# Mutating a minibinder against a phosphate-binding protein

The target is the substrate-binding protein of a phosphate ABC transporter from Aquabacterium sp., and the sequence used may cover just one domain of it.

Target sequence: MIKNLQFKAMALTLAWATLVPDSQADVVVVASAKSDVSTLTQKQVTDLFLGKIRAFPNGNPAITAIIESGPLRDEFLSMVLDKTDSQARSTWSRLVFTGTGNAPKEVKDSTETKKLIAHNPNIVGVIDKSALDASVKVIFAP

The binder is a helical miniprotein of 83 residues.

Starting sequence: SEEEERELLAMVEEIVRKLRAAGIKESFVKDFEDAVPEEDDRKEFKKDMREALARPDLSPEKKRLAREIIAILDRADEIAAAQ

In silico complex, binder last:
Amino acid sequence: MIKNLQFKAMALTLAWATLVPDSQADVVVVASAKSDVSTLTQKQVTDLFLGKIRAFPNGNPAITAIIESGPLRDEFLSMVLDKTDSQARSTWSRLVFTGTGNAPKEVKDSTETKKLIAHNPNIVGVIDKSALDASVKVIFAP
Amino acid sequence: SEEEERELLAMVEEIVRKLRAAGIKESFVKDFEDAVPEEDDRKEFKKDMREALARPDLSPEKKRLAREIIAILDRADEIAAAQ
């Protein structure tokens, strides 16, 4: 009885550890495959999406796009930006008021994000890793 | 006091009407309303408004609104300090 309880407690501990979601994100940050934008650090991505900087390191203007809702958005906000949805929206609303930047363009899904990037190579977007194709290149992966 | 708190609420309601009339997004209005009761939030909001006022490209209408926001939050600080 007691040995079985201890073994079961160890198994529950392992099950707890394996039930903790893998912190690997399904999100990737992408730019046009035709652009010369290089890979970015997490700090650079965060600064772009929170409006602290408005240009890529090469000096080209950057326009941010984010998924408008759902678990991909929540994953990006929490894992990459370290913000709740409310905190992110507050940051963006002040940028708009002050004229210091724009809120990210909100986009329905990865397909529409890639279409937007194809139209304007200055756009940096957030898509599902599964939506990668030759039209975009990964500039940050968490 | 209750009288001072009613004065503050009236100031907040008036600026909210002005913000809406100016086409300012509701997310900003809510952000401002949420900042009023909290000391740390008032401090940070005022800091952002002062930084905006220092920018040459802020419209005159937004400059007036930013100054009014700061005044309201300063009044909230005064009321809180008297308690």

The site is a mostly helical stretch of the target, from about S86 to T98, and the loop that follows. It offers small polar side chains, the positively charged R89 and R94, and the hydrophobic V96 and F97.

All structures and binding outcomes here come from computation, and none has been measured. Each variant carries one mutation in the binder and is compared with the parent sequence, the best design up to that point.

## F45V

Binder F45, in helix 3, rests against target R94. Replacing it with valine gives a variant that ranks worse, so F45 stays. The model cannot place this variant on the target with confidence. Valine is much smaller than phenylalanine and probably leaves a gap where the ring was.

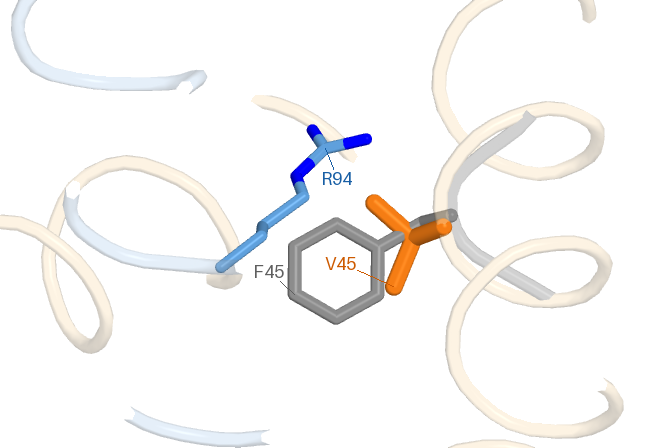
F45V overlaid on the parent's pose near target R94, with the old side chain in gray, the new one in orange and target residues in blue. Dashes in these pictures mark polar contacts in a single prediction; only those that persist from model to model count as bonds in the text.

## K62Y

In helix 4, binder K62 lies against target F97 and hydrogen-bonds to its backbone. The tyrosine variant is disfavored by the calculation and is dropped. No reliable binding pose emerges. Although two aromatic rings can pack well together, a rigid tyrosine may not fit the space that a flexible lysine uses.

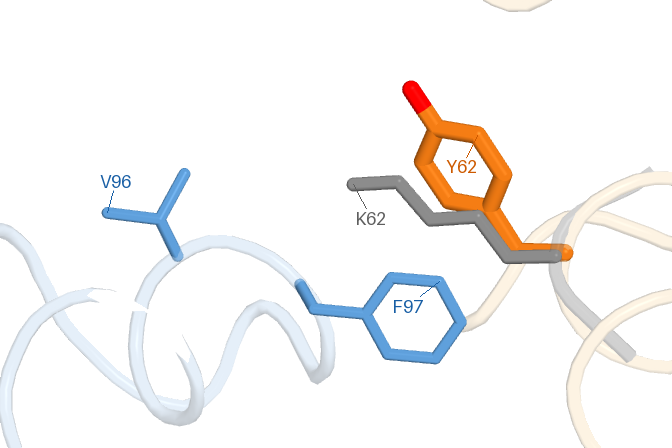
K62Y superimposed on the parent's pose, with target V96 and F97.

## D48E

Binder D48, in helix 3, touches target R94 and forms a salt bridge with it. Glutamate keeps the charge and adds a methylene group. The variant is predicted to bind far more tightly and becomes the parent sequence.

E48 retains the salt bridge and also reaches target S90 and T91, while the whole binder shifts. Binder K25 now meets V96, and E44 meets Q87. Binder D31 gives up S90 and its salt bridge to R94 for a hydrogen bond to S93, and F45 leaves R94. The extra length seems to let the acid hold R94 from a better overall position, so the gain may be spread across the interface.

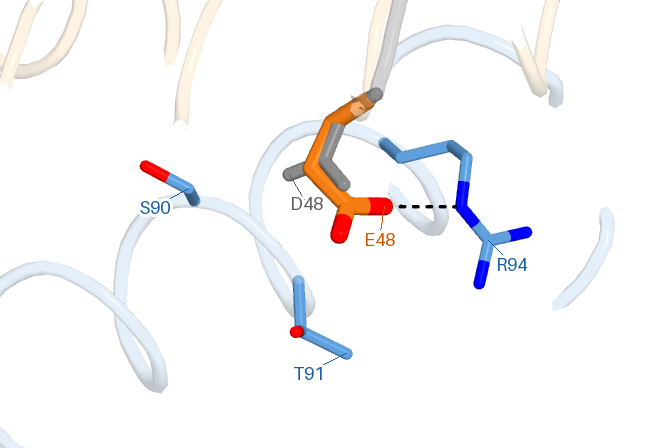
D48E with target S90, T91 and R94, the old binder superimposed on the new pose.

## F45I

In the new parent, binder F45 sits against target S93. With isoleucine here, the modelled interaction gets much weaker, and the mutation is discarded. The pose is uncertain, as it was with valine. Both replacements are hydrophobic but smaller and β-branched, which suggests that the size or flat shape of the ring matters.

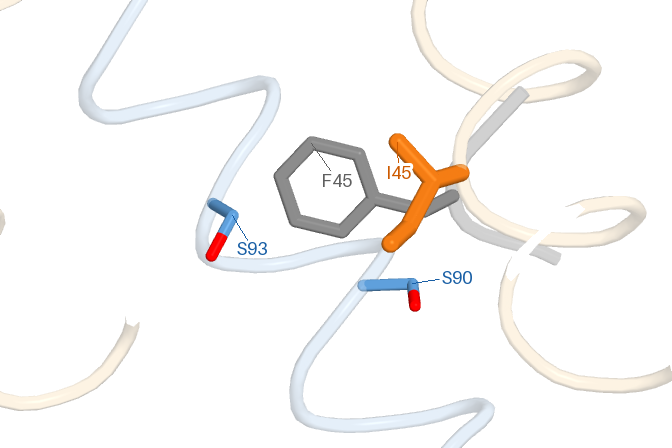
F45I overlaid on the parent's pose beside target S90 and S93.

## R55K

Binder R55, in the loop after helix 3, contacts target T98 and T100. Lysine preserves the positive charge, yet the variant is far inferior by the score and has no dependable pose. R55 is kept. Charge alone is evidently not enough, and the broad, flat end of arginine may cover the threonines better than lysine's narrow tip.

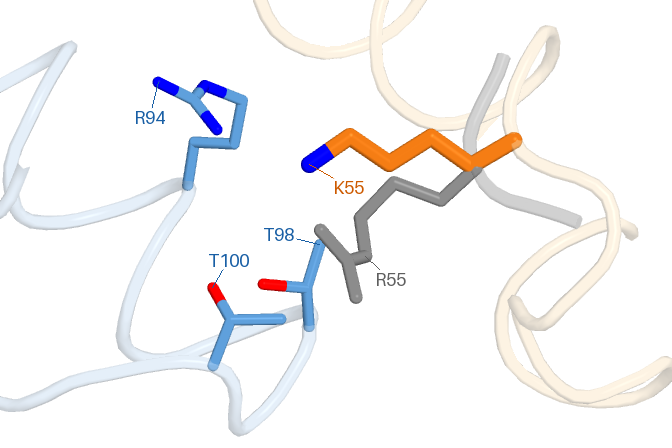
R55K set on the parent's pose, with target R94, T98 and T100.

## A52G

Binder A52, in helix 3, touches target R94 and F97. Glycine removes its methyl group. This variant ranks much worse, so alanine remains. The model finds no convincing arrangement for the complex. The mutation probably costs both a snug contact and some helix stability, since glycine makes the backbone more flexible.

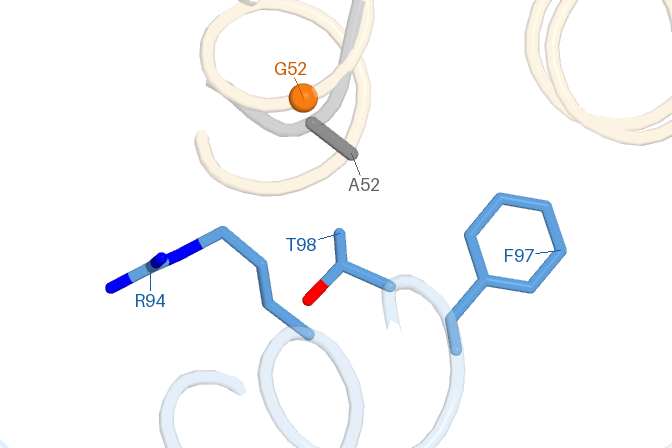
A52G placed on the parent's pose near target R94, F97 and T98.

## F28I

From helix 2, binder F28 presses against target S93 and F97. The calculation strongly disfavors isoleucine, and the parent is unchanged. With no trustworthy pose to inspect, the likely explanation is that a smaller, branched side chain cannot span both residues or replace the aromatic contact with F97.

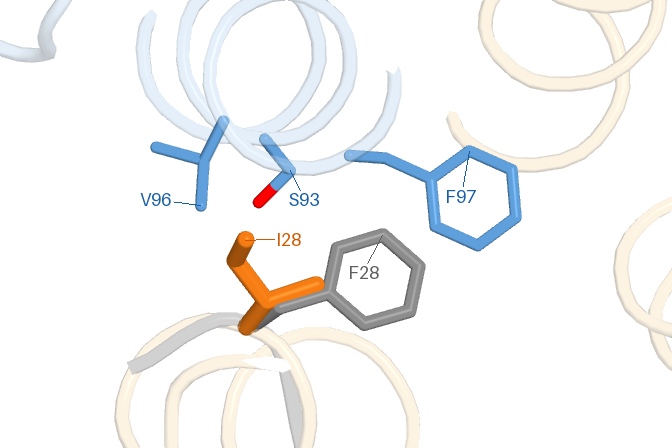
F28I overlaid on the parent's pose, with target S93, V96 and F97.

## E48F

Binder E48 lies along target S90, T91 and R94 and pairs with the arginine's charge. Phenylalanine in its place is predicted to bind much more weakly and is not kept. The variant cannot be positioned reliably. A ring can stack on arginine, but it cannot form the salt bridge, and it is probably too bulky for this polar patch.

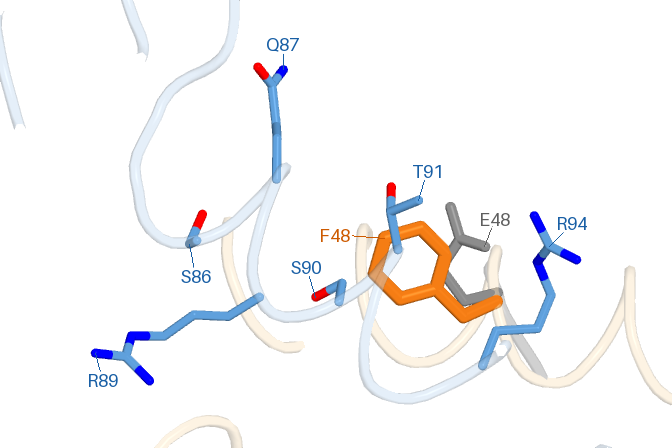
E48F superimposed on the parent's pose, with target residues including S90, T91 and R94.

## E48Y

Tyrosine is next to replace the glutamate that contacts target S90, T91 and R94. It also ranks far worse than the parent, which keeps E48. Again the pose is unresolved. A hydroxyl can hydrogen-bond, but it apparently makes up for neither the missing charge nor the added bulk.

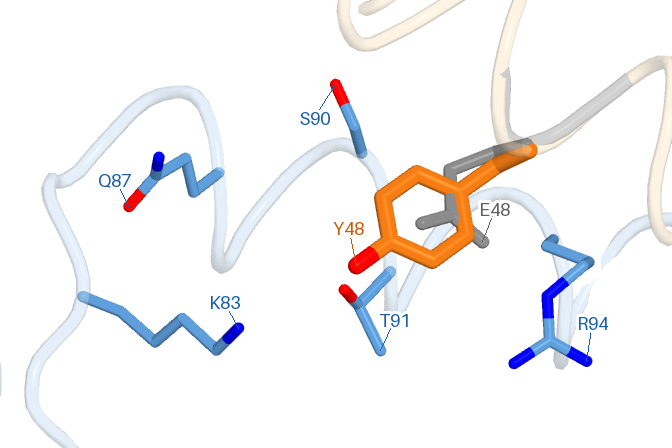
E48Y set on the parent's pose, with target residues including Q87, S90, T91 and R94.

## K62E

This mutation reverses the charge of binder K62, which touches target F97 and donates a hydrogen bond to its backbone. The variant ranks about level with the parent, so lysine is retained.

E62 still lies against F97 but loses the hydrogen bond. Elsewhere, binder E48 gains a hydrogen bond to T91, and binder E51 trades its salt bridge with R94 for simple contact. Taken with K62Y, this suggests that a slim, flexible side chain matters more at position 62 than a particular charge.

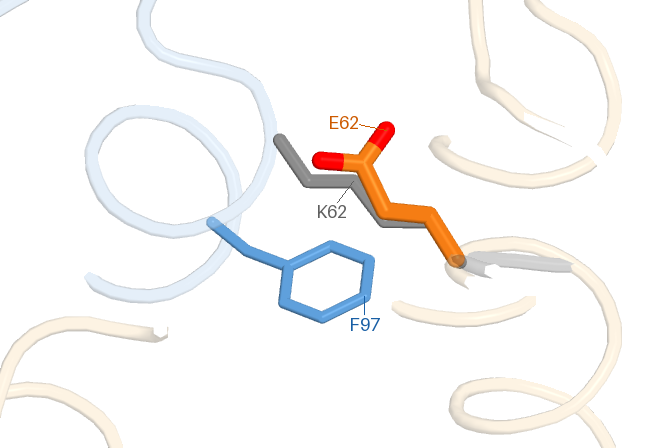
K62E beside target F97, the old binder superimposed on the new pose.

## E48M

Methionine resembles glutamate in being long and unbranched, but it is neutral. Here it replaces binder E48, which contacts target S90 and T91 and forms the salt bridge to R94. The modelled interaction becomes much weaker, and glutamate stays.

M48 still touches S90 and R94, but the salt bridge and the T91 contact disappear, and binder F45 comes away from S93. Aspartate has the charge without the reach, and methionine has the reach without the charge. Position 48 appears to need both.

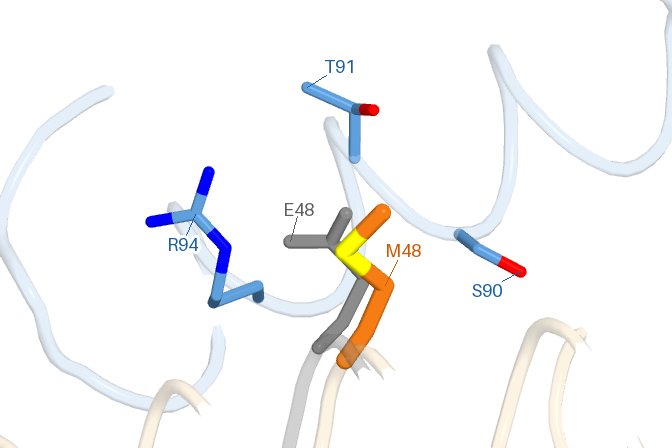
E48M with target S90, T91 and R94.

## D41H

Binder D41, early in helix 3, hydrogen-bonds to target S86. The histidine variant is far superior by the score and takes over as the parent sequence, which now carries D48E and D41H.

H41 rests against S86 without the hydrogen bond. Binder D31 gains contact with R89, E48 gains a hydrogen bond to T91, and E51 loses its salt bridge with R94. A mostly neutral ring may cover this end of the target helix better than a short acid does. The contacts do not fully explain so large a gain, since similar changes at E48 and E51 accompanied K62E without any net benefit.

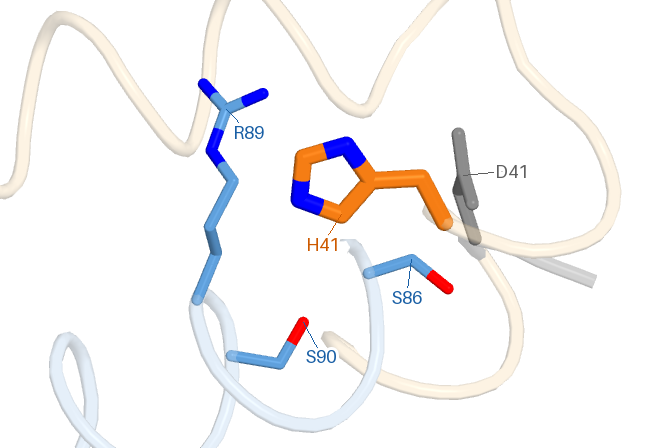
D41H with target S86, R89 and S90.

## H41R

Arginine now replaces binder H41, whose ring touches target S86. This variant ranks worse, and histidine is kept.

R41 hydrogen-bonds to S90 and to both the side chain and backbone of S86, and it lies against S86 and R89. Binder D40 also gains a hydrogen bond to S86, and A52 regains contact with R94. However, R41 puts a positive charge close to target R89, and binder D31 loses its contact with that residue. Repulsion probably outweighs the added bonds, so a busier interface need not be a better one.

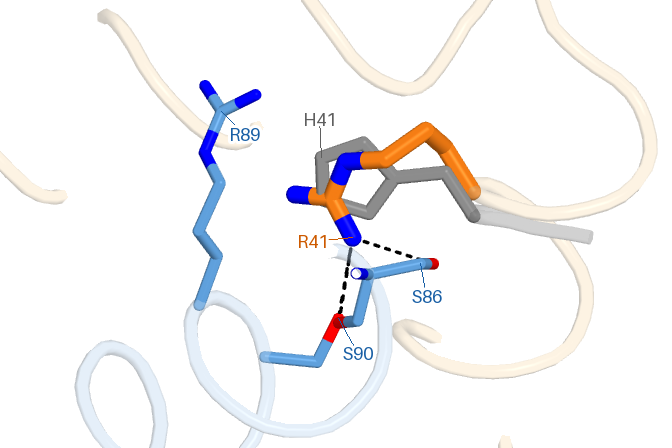
H41R with target S86, R89 and S90.

## A52K

In the current parent, binder A52 contacts target F97. Lysine here is predicted to bind far more weakly, so it is rejected. The model settles on no clear pose. A long side chain probably has too little room, and its positive charge would also sit near target R94.

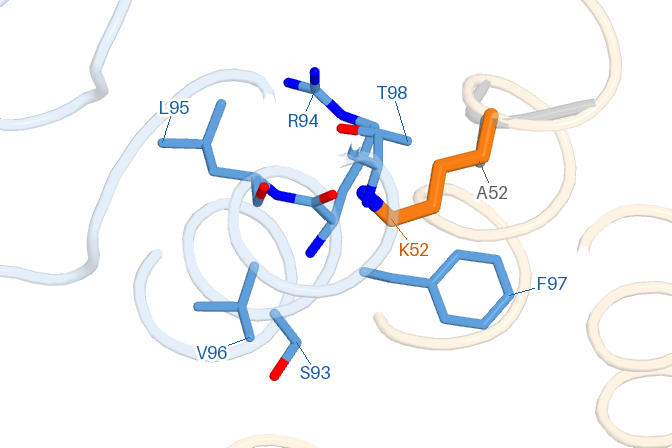
A52K overlaid on the parent's pose, with target S93 through T98.

## H41Y

Tyrosine offers a larger ring in place of binder H41, which sits on target S86. The calculation shows no clear preference, and the parent keeps histidine.

Y41 retains the S86 contact and extends to R89, touching it and forming a hydrogen bond, while binder D31 loses its own contact with R89. These changes may roughly cancel. Of the side chains tried at position 41, the two rings do better than either charged residue.

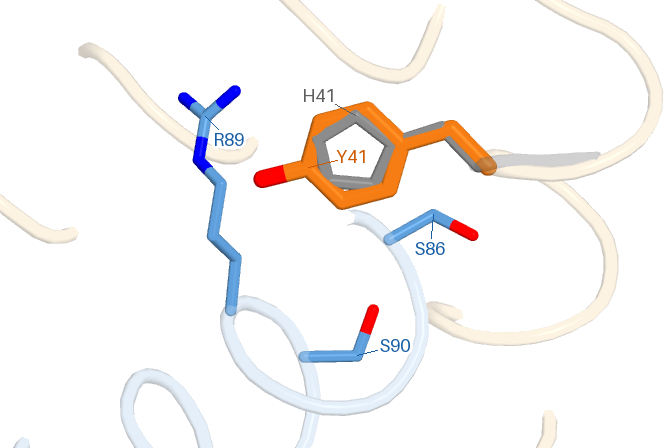
H41Y with target S86, R89 and S90.

## A52F

Phenylalanine replaces the methyl group of binder A52 that touches target F97. The variant is strongly disfavored by the calculation and is set aside. No credible pose is found. With glycine, lysine and phenylalanine all far behind alanine, the space here seems to fit a small side chain and little more.

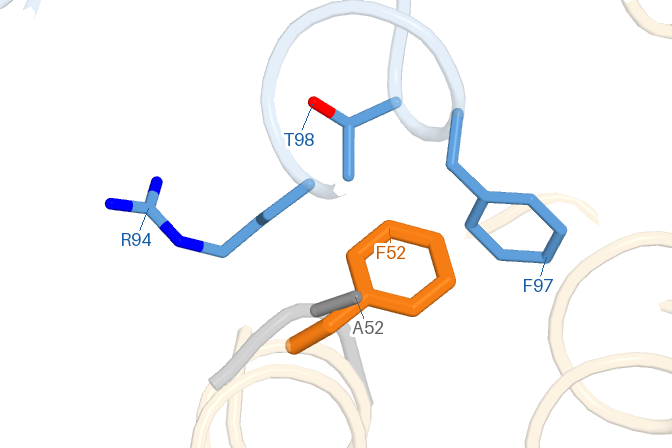
A52F placed on the parent's pose near target R94, F97 and T98.

## E44R

Binder E44, in helix 3, lies against target S86 and Q87. Reversing its charge with arginine makes the modelled interaction much weaker, so E44 remains.

R44 hydrogen-bonds to S86 and still touches Q87, and binder E51 recovers its salt bridge with R94. But binder F45 loses both its backbone hydrogen bond to S90 and its contact with S93, and E48 loses its hydrogen bond to T91. Binder K30 also ends up near the like-charged R89. Adding positive charge opposite an already basic helix probably unsettles the center of the interface.

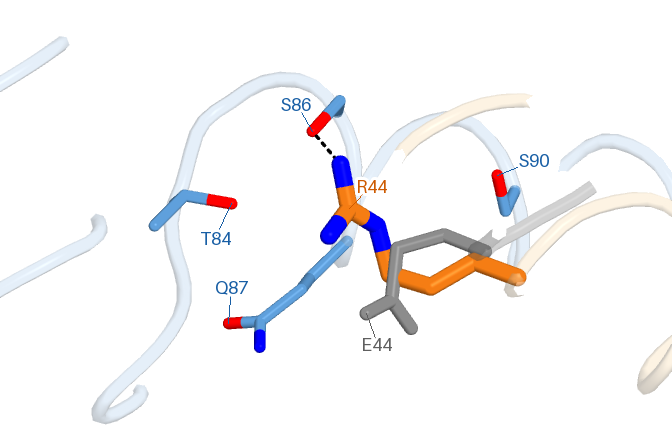
E44R with target T84, S86, Q87 and S90.

## L65H

Binder L65, in helix 4, is among the side chains surrounding target F97. With histidine, predicted binding is essentially unchanged, and leucine stays. H65 touches F97 too, with no contacts changing elsewhere. This position seems able to make its contact with either an aliphatic chain or a polar ring.

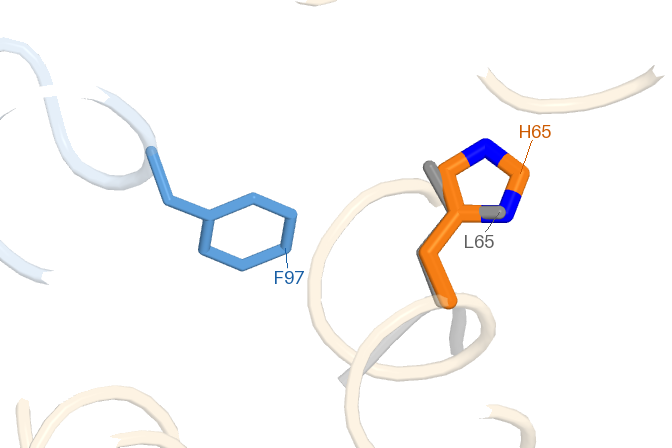
L65H beside target F97.

## The final design

The best design carries D48E and D41H. It ranks far better than the starting sequence, and its interface is predicted with confidence.

Final sequence: SEEEERELLAMVEEIVRKLRAAGIKESFVKDFEDAVPEEDHRKEFKKEMREALARPDLSPEKKRLAREIIAILDRADEIAAAQ

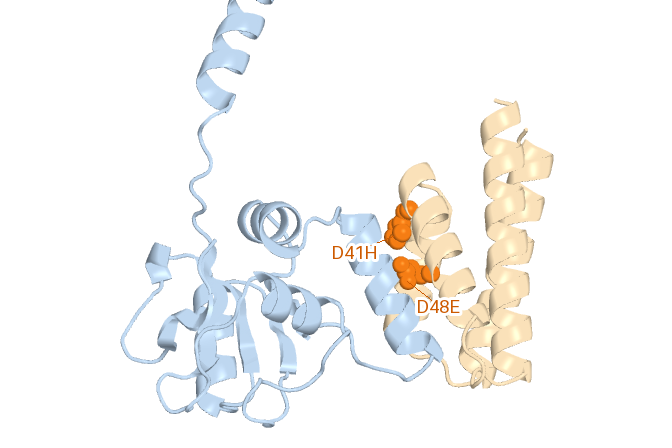
The final complex, with the target in pale blue, the binder in pale orange and the side chains changed by D41H and D48E as orange spheres.

## What this target wants from a binder

The predictions favor a close-fitting, largely hydrophobic pocket around target F97, formed by binder I24, F28, M49, A52, L58, K62, L65 and A66. Within it, they favor an aromatic ring at 28 and alanine at 52. Position 62 accepts a flexible side chain of either charge, and 65 accepts leucine or histidine. Nearby, phenylalanine is preferred at 45, against target S93, and arginine at 55, against T98.

Along the polar part of the target helix, the predictions favor acids facing the arginines. Binder E48 has the length and charge to pair with R94 while hydrogen-bonding to T91. Binder D31 and D34 pair with R89, although neither was mutated. Near target S86, a histidine or tyrosine ring is preferred at 41, and glutamate over arginine at 44.

The changes to avoid, by these calculations, are arginine at 41 or 44, smaller branched residues at 28 or 45, a neutral or shorter side chain at 48, lysine at 55, tyrosine at 62, and either shrinking or enlarging the alanine at 52.